Designing a nanobody against a dsDNA-mimic protein

The target is a double-stranded DNA (dsDNA) mimic protein from Marinobacteraceae, and the binder is a 125-residue nanobody.

Target sequence: MQVRFTAKPEHQEAWKTILNGLCEDFESGMAFQDRMLEHFGEEVDACLEELLESWGTEVFYVETWEQEGNRFLFEIPATSDWEDLVEDLKKLFLLCPVSDLVIEFIPDGDE

Starting nanobody: QVQLQESGGGLVQAGGSLRLSCAASGGTFSLDLVGWFRQAPGKEREFVAASDWSTGKTYYADSVRGRFTISRDNAKNTVYLEMNSLKPEDTAVYYCAALVYPPGSGGTRILELFWGQGTQVTVSS

Modelled complex:
């Protein structure tokens, strides 16, 4: 699954911290959650916490991410439950002030 | 291109009610999720309510739960926000946003976000 979006300039460092926290060193999660709360508020922080609790770090895990200007791209590993993961990601991005959001995924494991 | 048109904003006294409409049109598309957001002067844009067309679920921000009701008309590609017991703190520009499945994704589904232009809601004390 690939997610692409444009973040406001003032949110760039917060997004880098979040994506790094989800990529390799997930246990430092307090740092990126504090940035989510500081920049996006309690509803976004609670949504992210719920997403992490529901999926764990074995499913909700950023394999790679990159940035070009204000535009971010990150990849999450394939899972058989990707439809349910997309539903939870929709909630997060509804609450986050991003633009030009694109979520690209392959439907269902039977194909 | 998908276009979103908001309507129903205006000036209302505290305790009053308004109903906002968001109509989606333009080309061939499938709506996945339609939501309402608001932005007050000097604040960040915040989530208000959403209707998920694929699951039928609805979502509300804590600040509006019990006062606002989101509904939809699938035949008209329209989402409504019924706002009751309005407070001065509800004063904002209200935006409609939609997550859309465009045609021609091949074997890969692509979900894109579109925004409306906004409609002003002003609640006087």
């Amino acid at each position: 699954m690939q997610v692409r979006f444009t973040a406001k300039p003032e949110h760039q460092e917060a997004w880098k911290t979040i994506l790094n926290g989800l990529c390799e060193d997930f246990e430092s999660g307090m740092a990126f959650q504090d940035r989510m709360l500081e920049h996006f508020g309690e509803e976004v922080d609670a949504c992210l916490e719920e997403l992490l609790e529901s999926w764990g770090t074995e499913v909700f895990y950023v394999e790679t991410w990159e940035q070009e200007g204000n535009r971010f791209l990150f990849e999450i590993p394939a899972t058989s439950d990707w439809e349910d993961l997309v539903e939870d990601l929709k909630k997060l991005f509804l609450l986050c002030p991003v633009s030009d959001l694109v979520i690209e995924f392959i439907p269902d494991g039977d194909e | 291109q998908v276009q979103l048109q908001e309507s129903g904003g205006g000036l209302v006294q505290a305790g009053g009610s308004l109903r906002l409409s968001c109509a989606a049109s333009g080309g061939t598309f499938s709506l996945d999720l339609v939501g309402w957001f608001r932005q007050a002067p000097g604040k960040e844009r915040e989530f208000v309510a959403a209707s998920d067309w694929s699951t039928g679920k609805t979502y509300y921000a804590d600040s509006v739960r019990g006062r606002f009701t989101i509904s939809r008309d699938n035949a008209k590609n329209t989402v409504y926000l019924e706002m009751n017991s309005l407070k001065p703190e509800d004063t904002a520009v209200y935006y409609c946003a939609a997550l859309v499945y465009p045609p021609g994704s091949g074997g890969t589904r692509i979900l894109e976000l579109f925004w409306g232009q906004g409609t002003q809601v002003t609640v006087s004390s």

The target's site spans a helix bearing E87, K90 and L94, and a stretch of strand and loop from L101 to P107. Numbering runs sequentially along each chain and follows no antibody scheme.

All structures and outcomes here are computed by comparing predicted complexes, and none is measured. Each candidate is made from, and compared with, the best design so far, called the parent. Substitutions are always in the binder.

1. Binder Y59, in CDR2, grazes target K91, while binder G107, in CDR3, brushes target I106 and P107. How would Y59→F with G107→M change the interaction? Result: It is predicted to weaken it. The candidate cannot be placed reliably on the target, and neither substitution can be blamed separately.

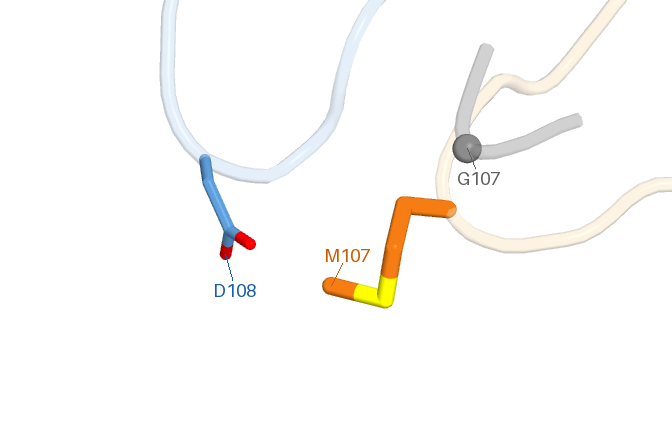
G107→M near target D108, with the old side chain gray, the new one orange and target residues blue. Only one of the repeated predictions is pictured each time, with dashes for its possible hydrogen bonds; some don't hold up in repeat predictions, and the text doesn't count them.

2. Binder L99, in CDR3, rests against target K90. Does L99→S favour binding or disfavour it? Result: It strongly disfavours it in the prediction. No dependable pose emerges. Serine is probably too small and polar to cover the hydrocarbon stem of the lysine.

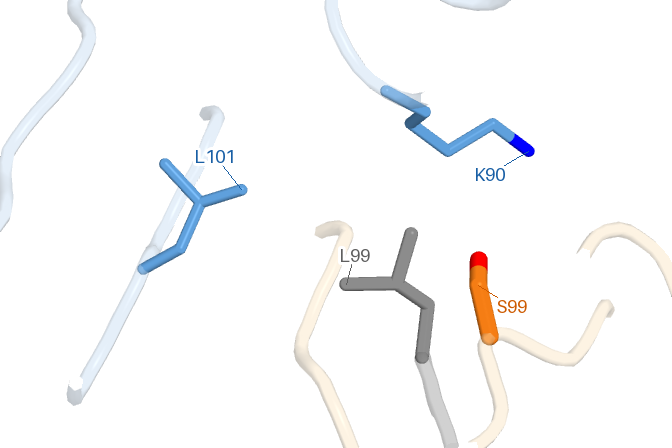
L99→S with target K90 and L101.

3. Binder I110, in CDR3, lies against target E104. Is the I110→N candidate a stronger binder? Result: No, it is predicted to be far weaker. Its placement is uncertain. Isoleucine favours an extended backbone and offers a nonpolar surface, and asparagine may sacrifice both advantages.

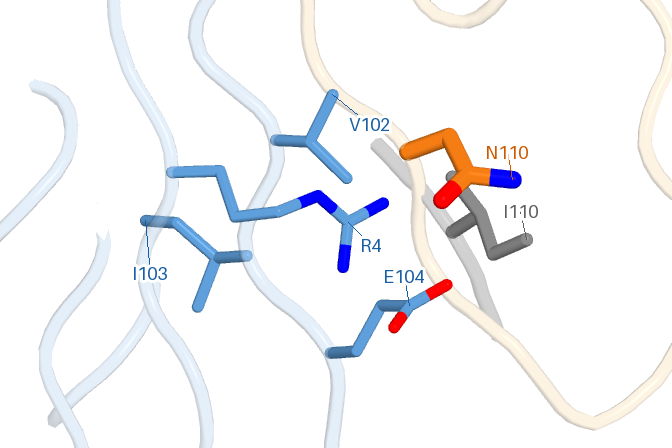
I110→N with target R4, V102, I103 and E104.

4. Binder L111, in CDR3, touches target I103, and their backbones are hydrogen-bonded. How would L111→A change the interaction? Result: It is expected to weaken it. The model finds no trustworthy pose. Alanine can make the same backbone bond, so the missing side-chain bulk is the likelier cause.

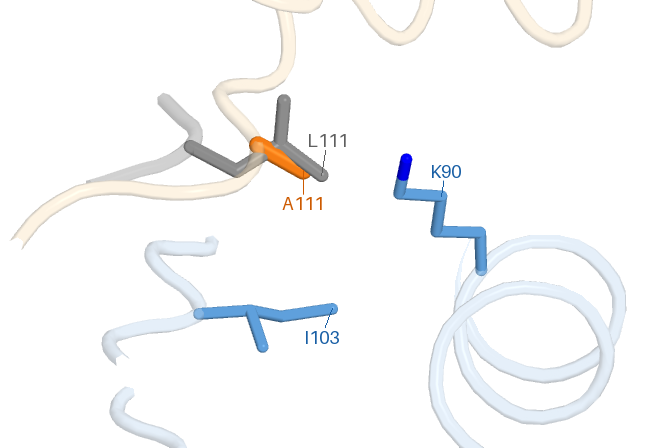
L111→A with target K90 and I103.

5. Binder S54, in CDR2, skims target E87 and K90, and binder E112, in CDR3, lightly touches target L101 and V102. Does S54→V with E112→P favour binding? Result: The pair heavily disfavours predicted binding. The pose is unresolved. Proline could distort the stretch of CDR3 that pairs with the target's strand, but valine may contribute too.

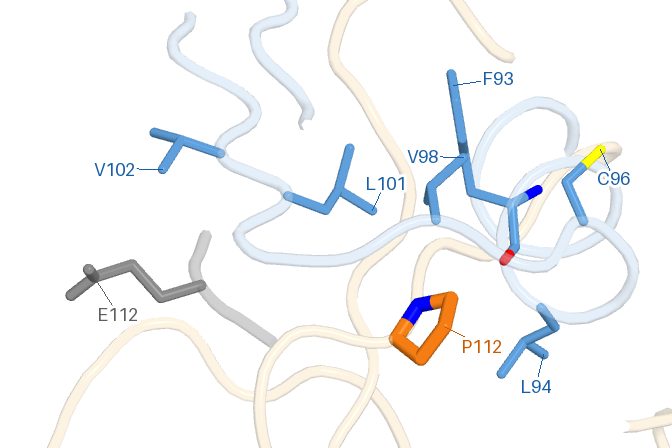
E112→P laid onto the parent's pose, with target F93, L94, C96, V98, L101 and V102.

6. Binder R109, in CDR3, lies against target F105 and P107 and shares a backbone hydrogen bond with that phenylalanine. Is the R109→W candidate a stronger binder? Result: No, it is modelled as weaker. No reliable arrangement is found. A rigid ring may fit poorly here, or the positive charge may be missed on this acidic target.

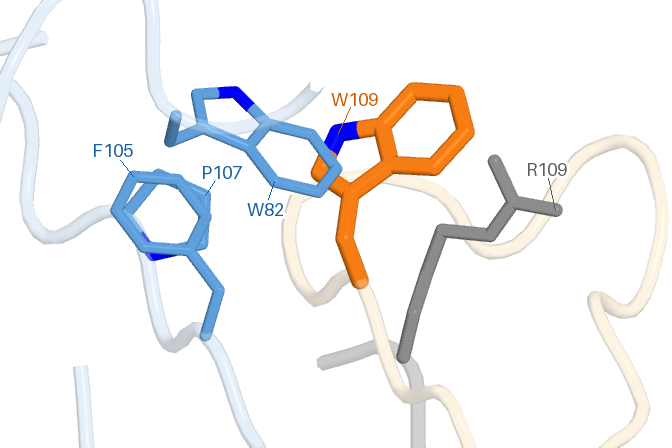
R109→W with target W82, F105 and P107.

7. Binder Y59 grazes target K91, and binder L113, in CDR3, meets target L101 through both side-chain contact and a backbone hydrogen bond. How would Y59→R with L113→I change the interaction? Result: It is predicted to weaken it greatly. The complex is poorly defined. Arginine might repel target K91 and isoleucine might fit less well, but this pairing cannot separate the effects.

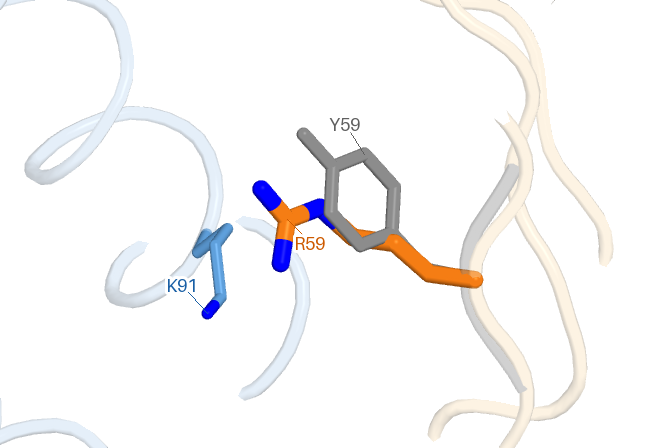
Y59→R laid onto the parent's pose, with target K91.

8. Binder Y59 makes only glancing contact with target K91. Does Y59→Q alone favour binding or disfavour it? Result: It disfavours it, by prediction. The candidate has no well-supported pose, and so faint an original contact does not explain the loss.

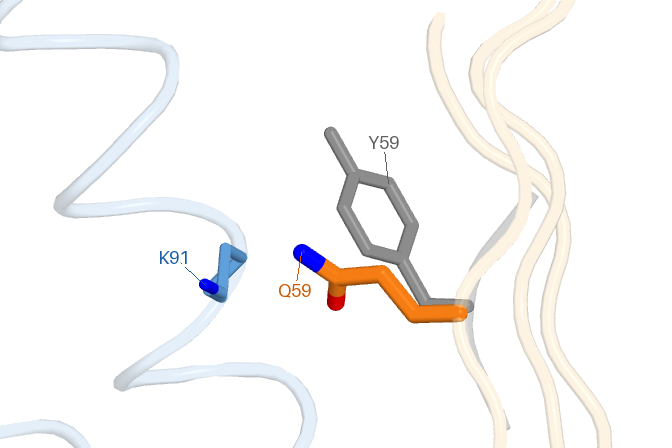
Y59→Q laid onto the parent's pose, with target K91.

9. Binder Y59, at the fringe of target K91, now becomes a larger aromatic residue. Is the Y59→W candidate a stronger binder? Result: No, it is predicted to bind about as well, and the parent stays. Tryptophan makes no lasting target contact, and binder framework residue F47 no longer rests on target L94. Neither contact seems essential.

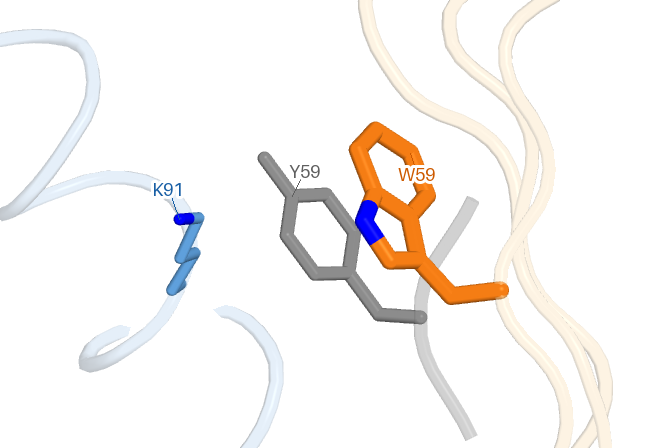
Y59→W with target K91.

10. Binder Y59 brushes target K91, while binder P102, in CDR3, has no consistent target contact. How would Y59→M with P102→L change the interaction? Result: It is predicted to strengthen it, and this candidate becomes the parent. Methionine just reaches target L94, and leucine makes no regular contact. Binder T108 gains a hydrogen bond to target E104, while binder F47 loses its contact with target L94. The loop may settle differently, but neither substitution can take the credit alone.

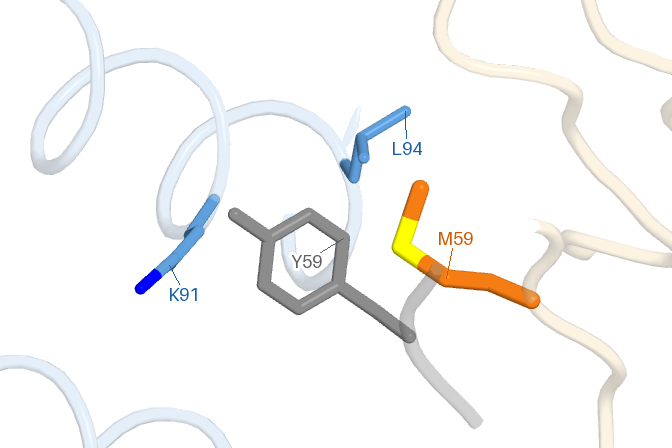
Y59→M with target K91 and L94.

11. Binder L99 sits against target K90. Does L99→F favour binding or disfavour it? Result: It favours predicted binding and is carried forward. Phenylalanine keeps that contact and also reaches target L94 and L101. Together with the serine result, this suggests that a large nonpolar side chain fills the space between the target's helix and loop.

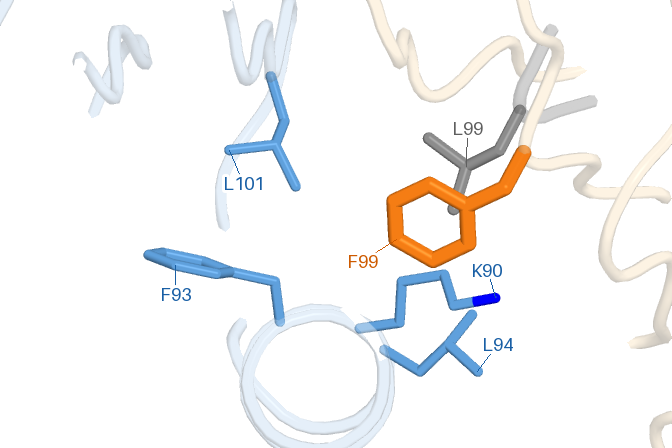
L99→F with target K90, F93, L94 and L101.

12. Binder T108, in CDR3, hydrogen-bonds to target E104 and lies against both it and target F105. Is the T108→R candidate a stronger binder? Result: Yes, it is predicted to be stronger, and it becomes the parent. Arginine rests along target E104 and I106 and forms a salt bridge with the glutamate. Pairing opposite charges probably accounts for the gain.

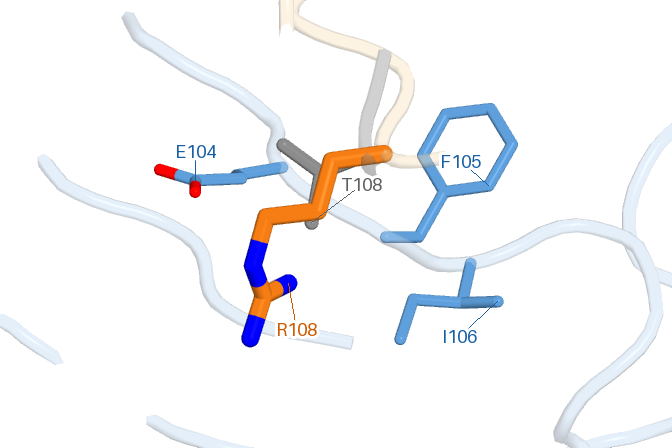
T108→R with target E104, F105 and I106.

13. In this parent, binder E112 leans on target V102. How would E112→R change the interaction? Result: It is expected to weaken it. Arginine touches the same valine and gains no salt bridge, so the contacts leave the decline unexplained. Positive charge does not appear to help everywhere on this acidic target.

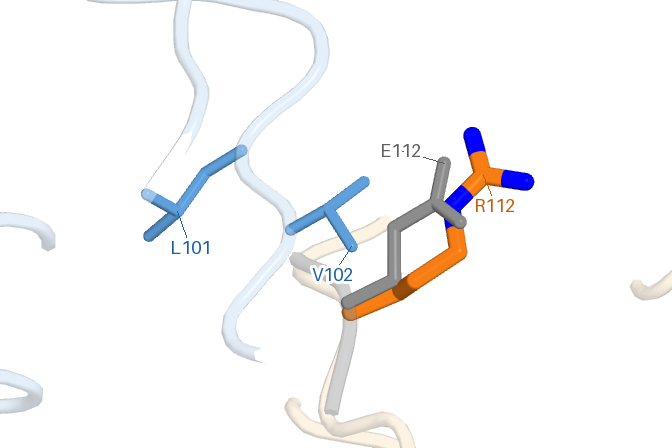
E112→R with target L101 and V102.

14. In CDR1, binder D32 forms a salt bridge with target K90 but sits near the like-charged target E87, and binder L33 skims target K90 and L94. Does D32→Y with L33→F favour binding? Result: The pair sharply disfavours it in the model. No credible pose remains. Losing the salt bridge or crowding the helix with rings could outweigh any relief from repulsion.

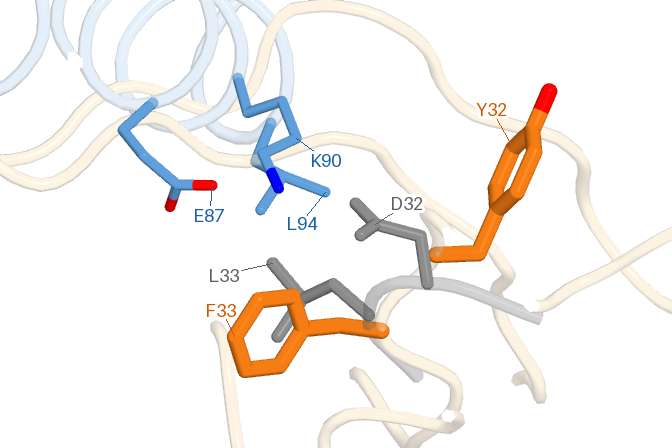
D32→Y and L33→F laid onto the parent's pose, with target E87, K90 and L94.

15. Binder L111 now nestles against target K90 and I103, still bonded to the latter's backbone. Is the L111→F candidate a stronger binder? Result: No, its predicted binding is weaker. The backbone bond survives, but the ring contacts target V86 and F105 instead. Since alanine also loses ground, this position seems to suit a side chain of leucine's size.

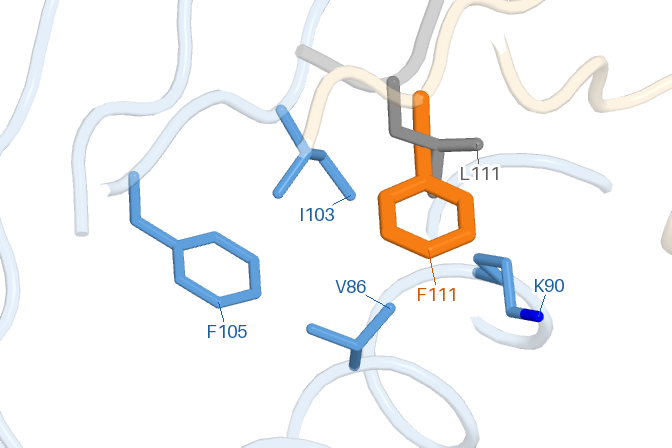
L111→F with target V86, K90, I103 and F105.

16. Binder L113 now touches target L94 and L101 and keeps its backbone bond to the latter. How would L113→I alone change the interaction? Result: It is predicted to weaken it. Isoleucine retains the bond and the contact with target L101 but no longer meets target L94. Branching closer to the backbone probably shortens its reach, which may also have contributed in candidate 7.

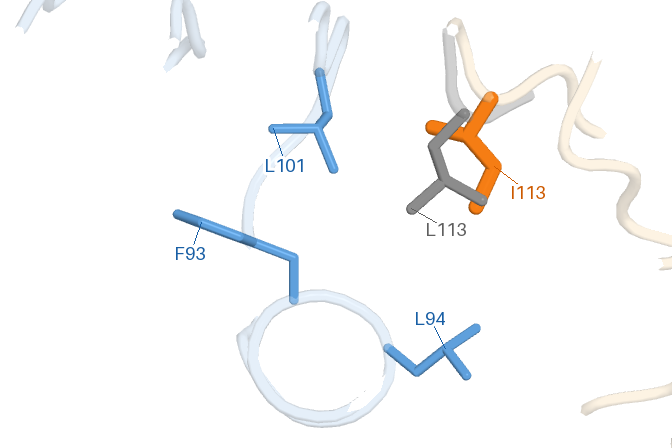
L113→I with target F93, L94 and L101.

The best design overall is candidate 12, which carries Y59→M, L99→F, P102→L and T108→R. It is predicted to bind far better than the starting nanobody, though confidence in its modelled interface is only moderate.

Final sequence: QVQLQESGGGLVQAGGSLRLSCAASGGTFSLDLVGWFRQAPGKEREFVAASDWSTGKTMYADSVRGRFTISRDNAKNTVYLEMNSLKPEDTAVYYCAAFVYLPGSGGRRILELFWGQGTQVTVSS

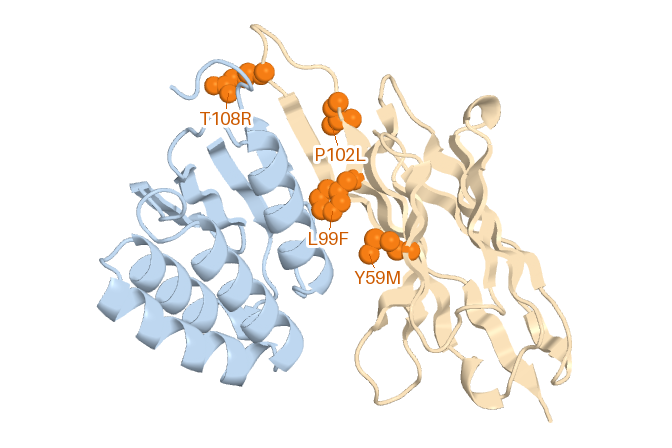
The final complex, with the target pale blue, the binder pale orange and the side chains that differ from the start as orange spheres.

For this target, the predictions favour an extended CDR3 that pairs backbone to backbone, with binder R109, L111 and L113 bonded to target F105, I103 and L101. They favour nonpolar cover over target K90, L94, L101 and I103, supplied by phenylalanine at binder position 99 and leucines at 111 and 113. Binder framework residue F37 adds contact with target L94.

Charge appears most useful where it has a partner, as with binder R108 at target E104 and, less certainly, binder D32 at target K90. The predictions also support keeping binder R109, I110 and E112. They argue against small or polar replacements at binder positions 99 and 110, reshaping either leucine, and adding arginine at 112. Proline within the paired stretch and bulky rings at binder positions 32 and 33 look risky, although those were tried only in combinations.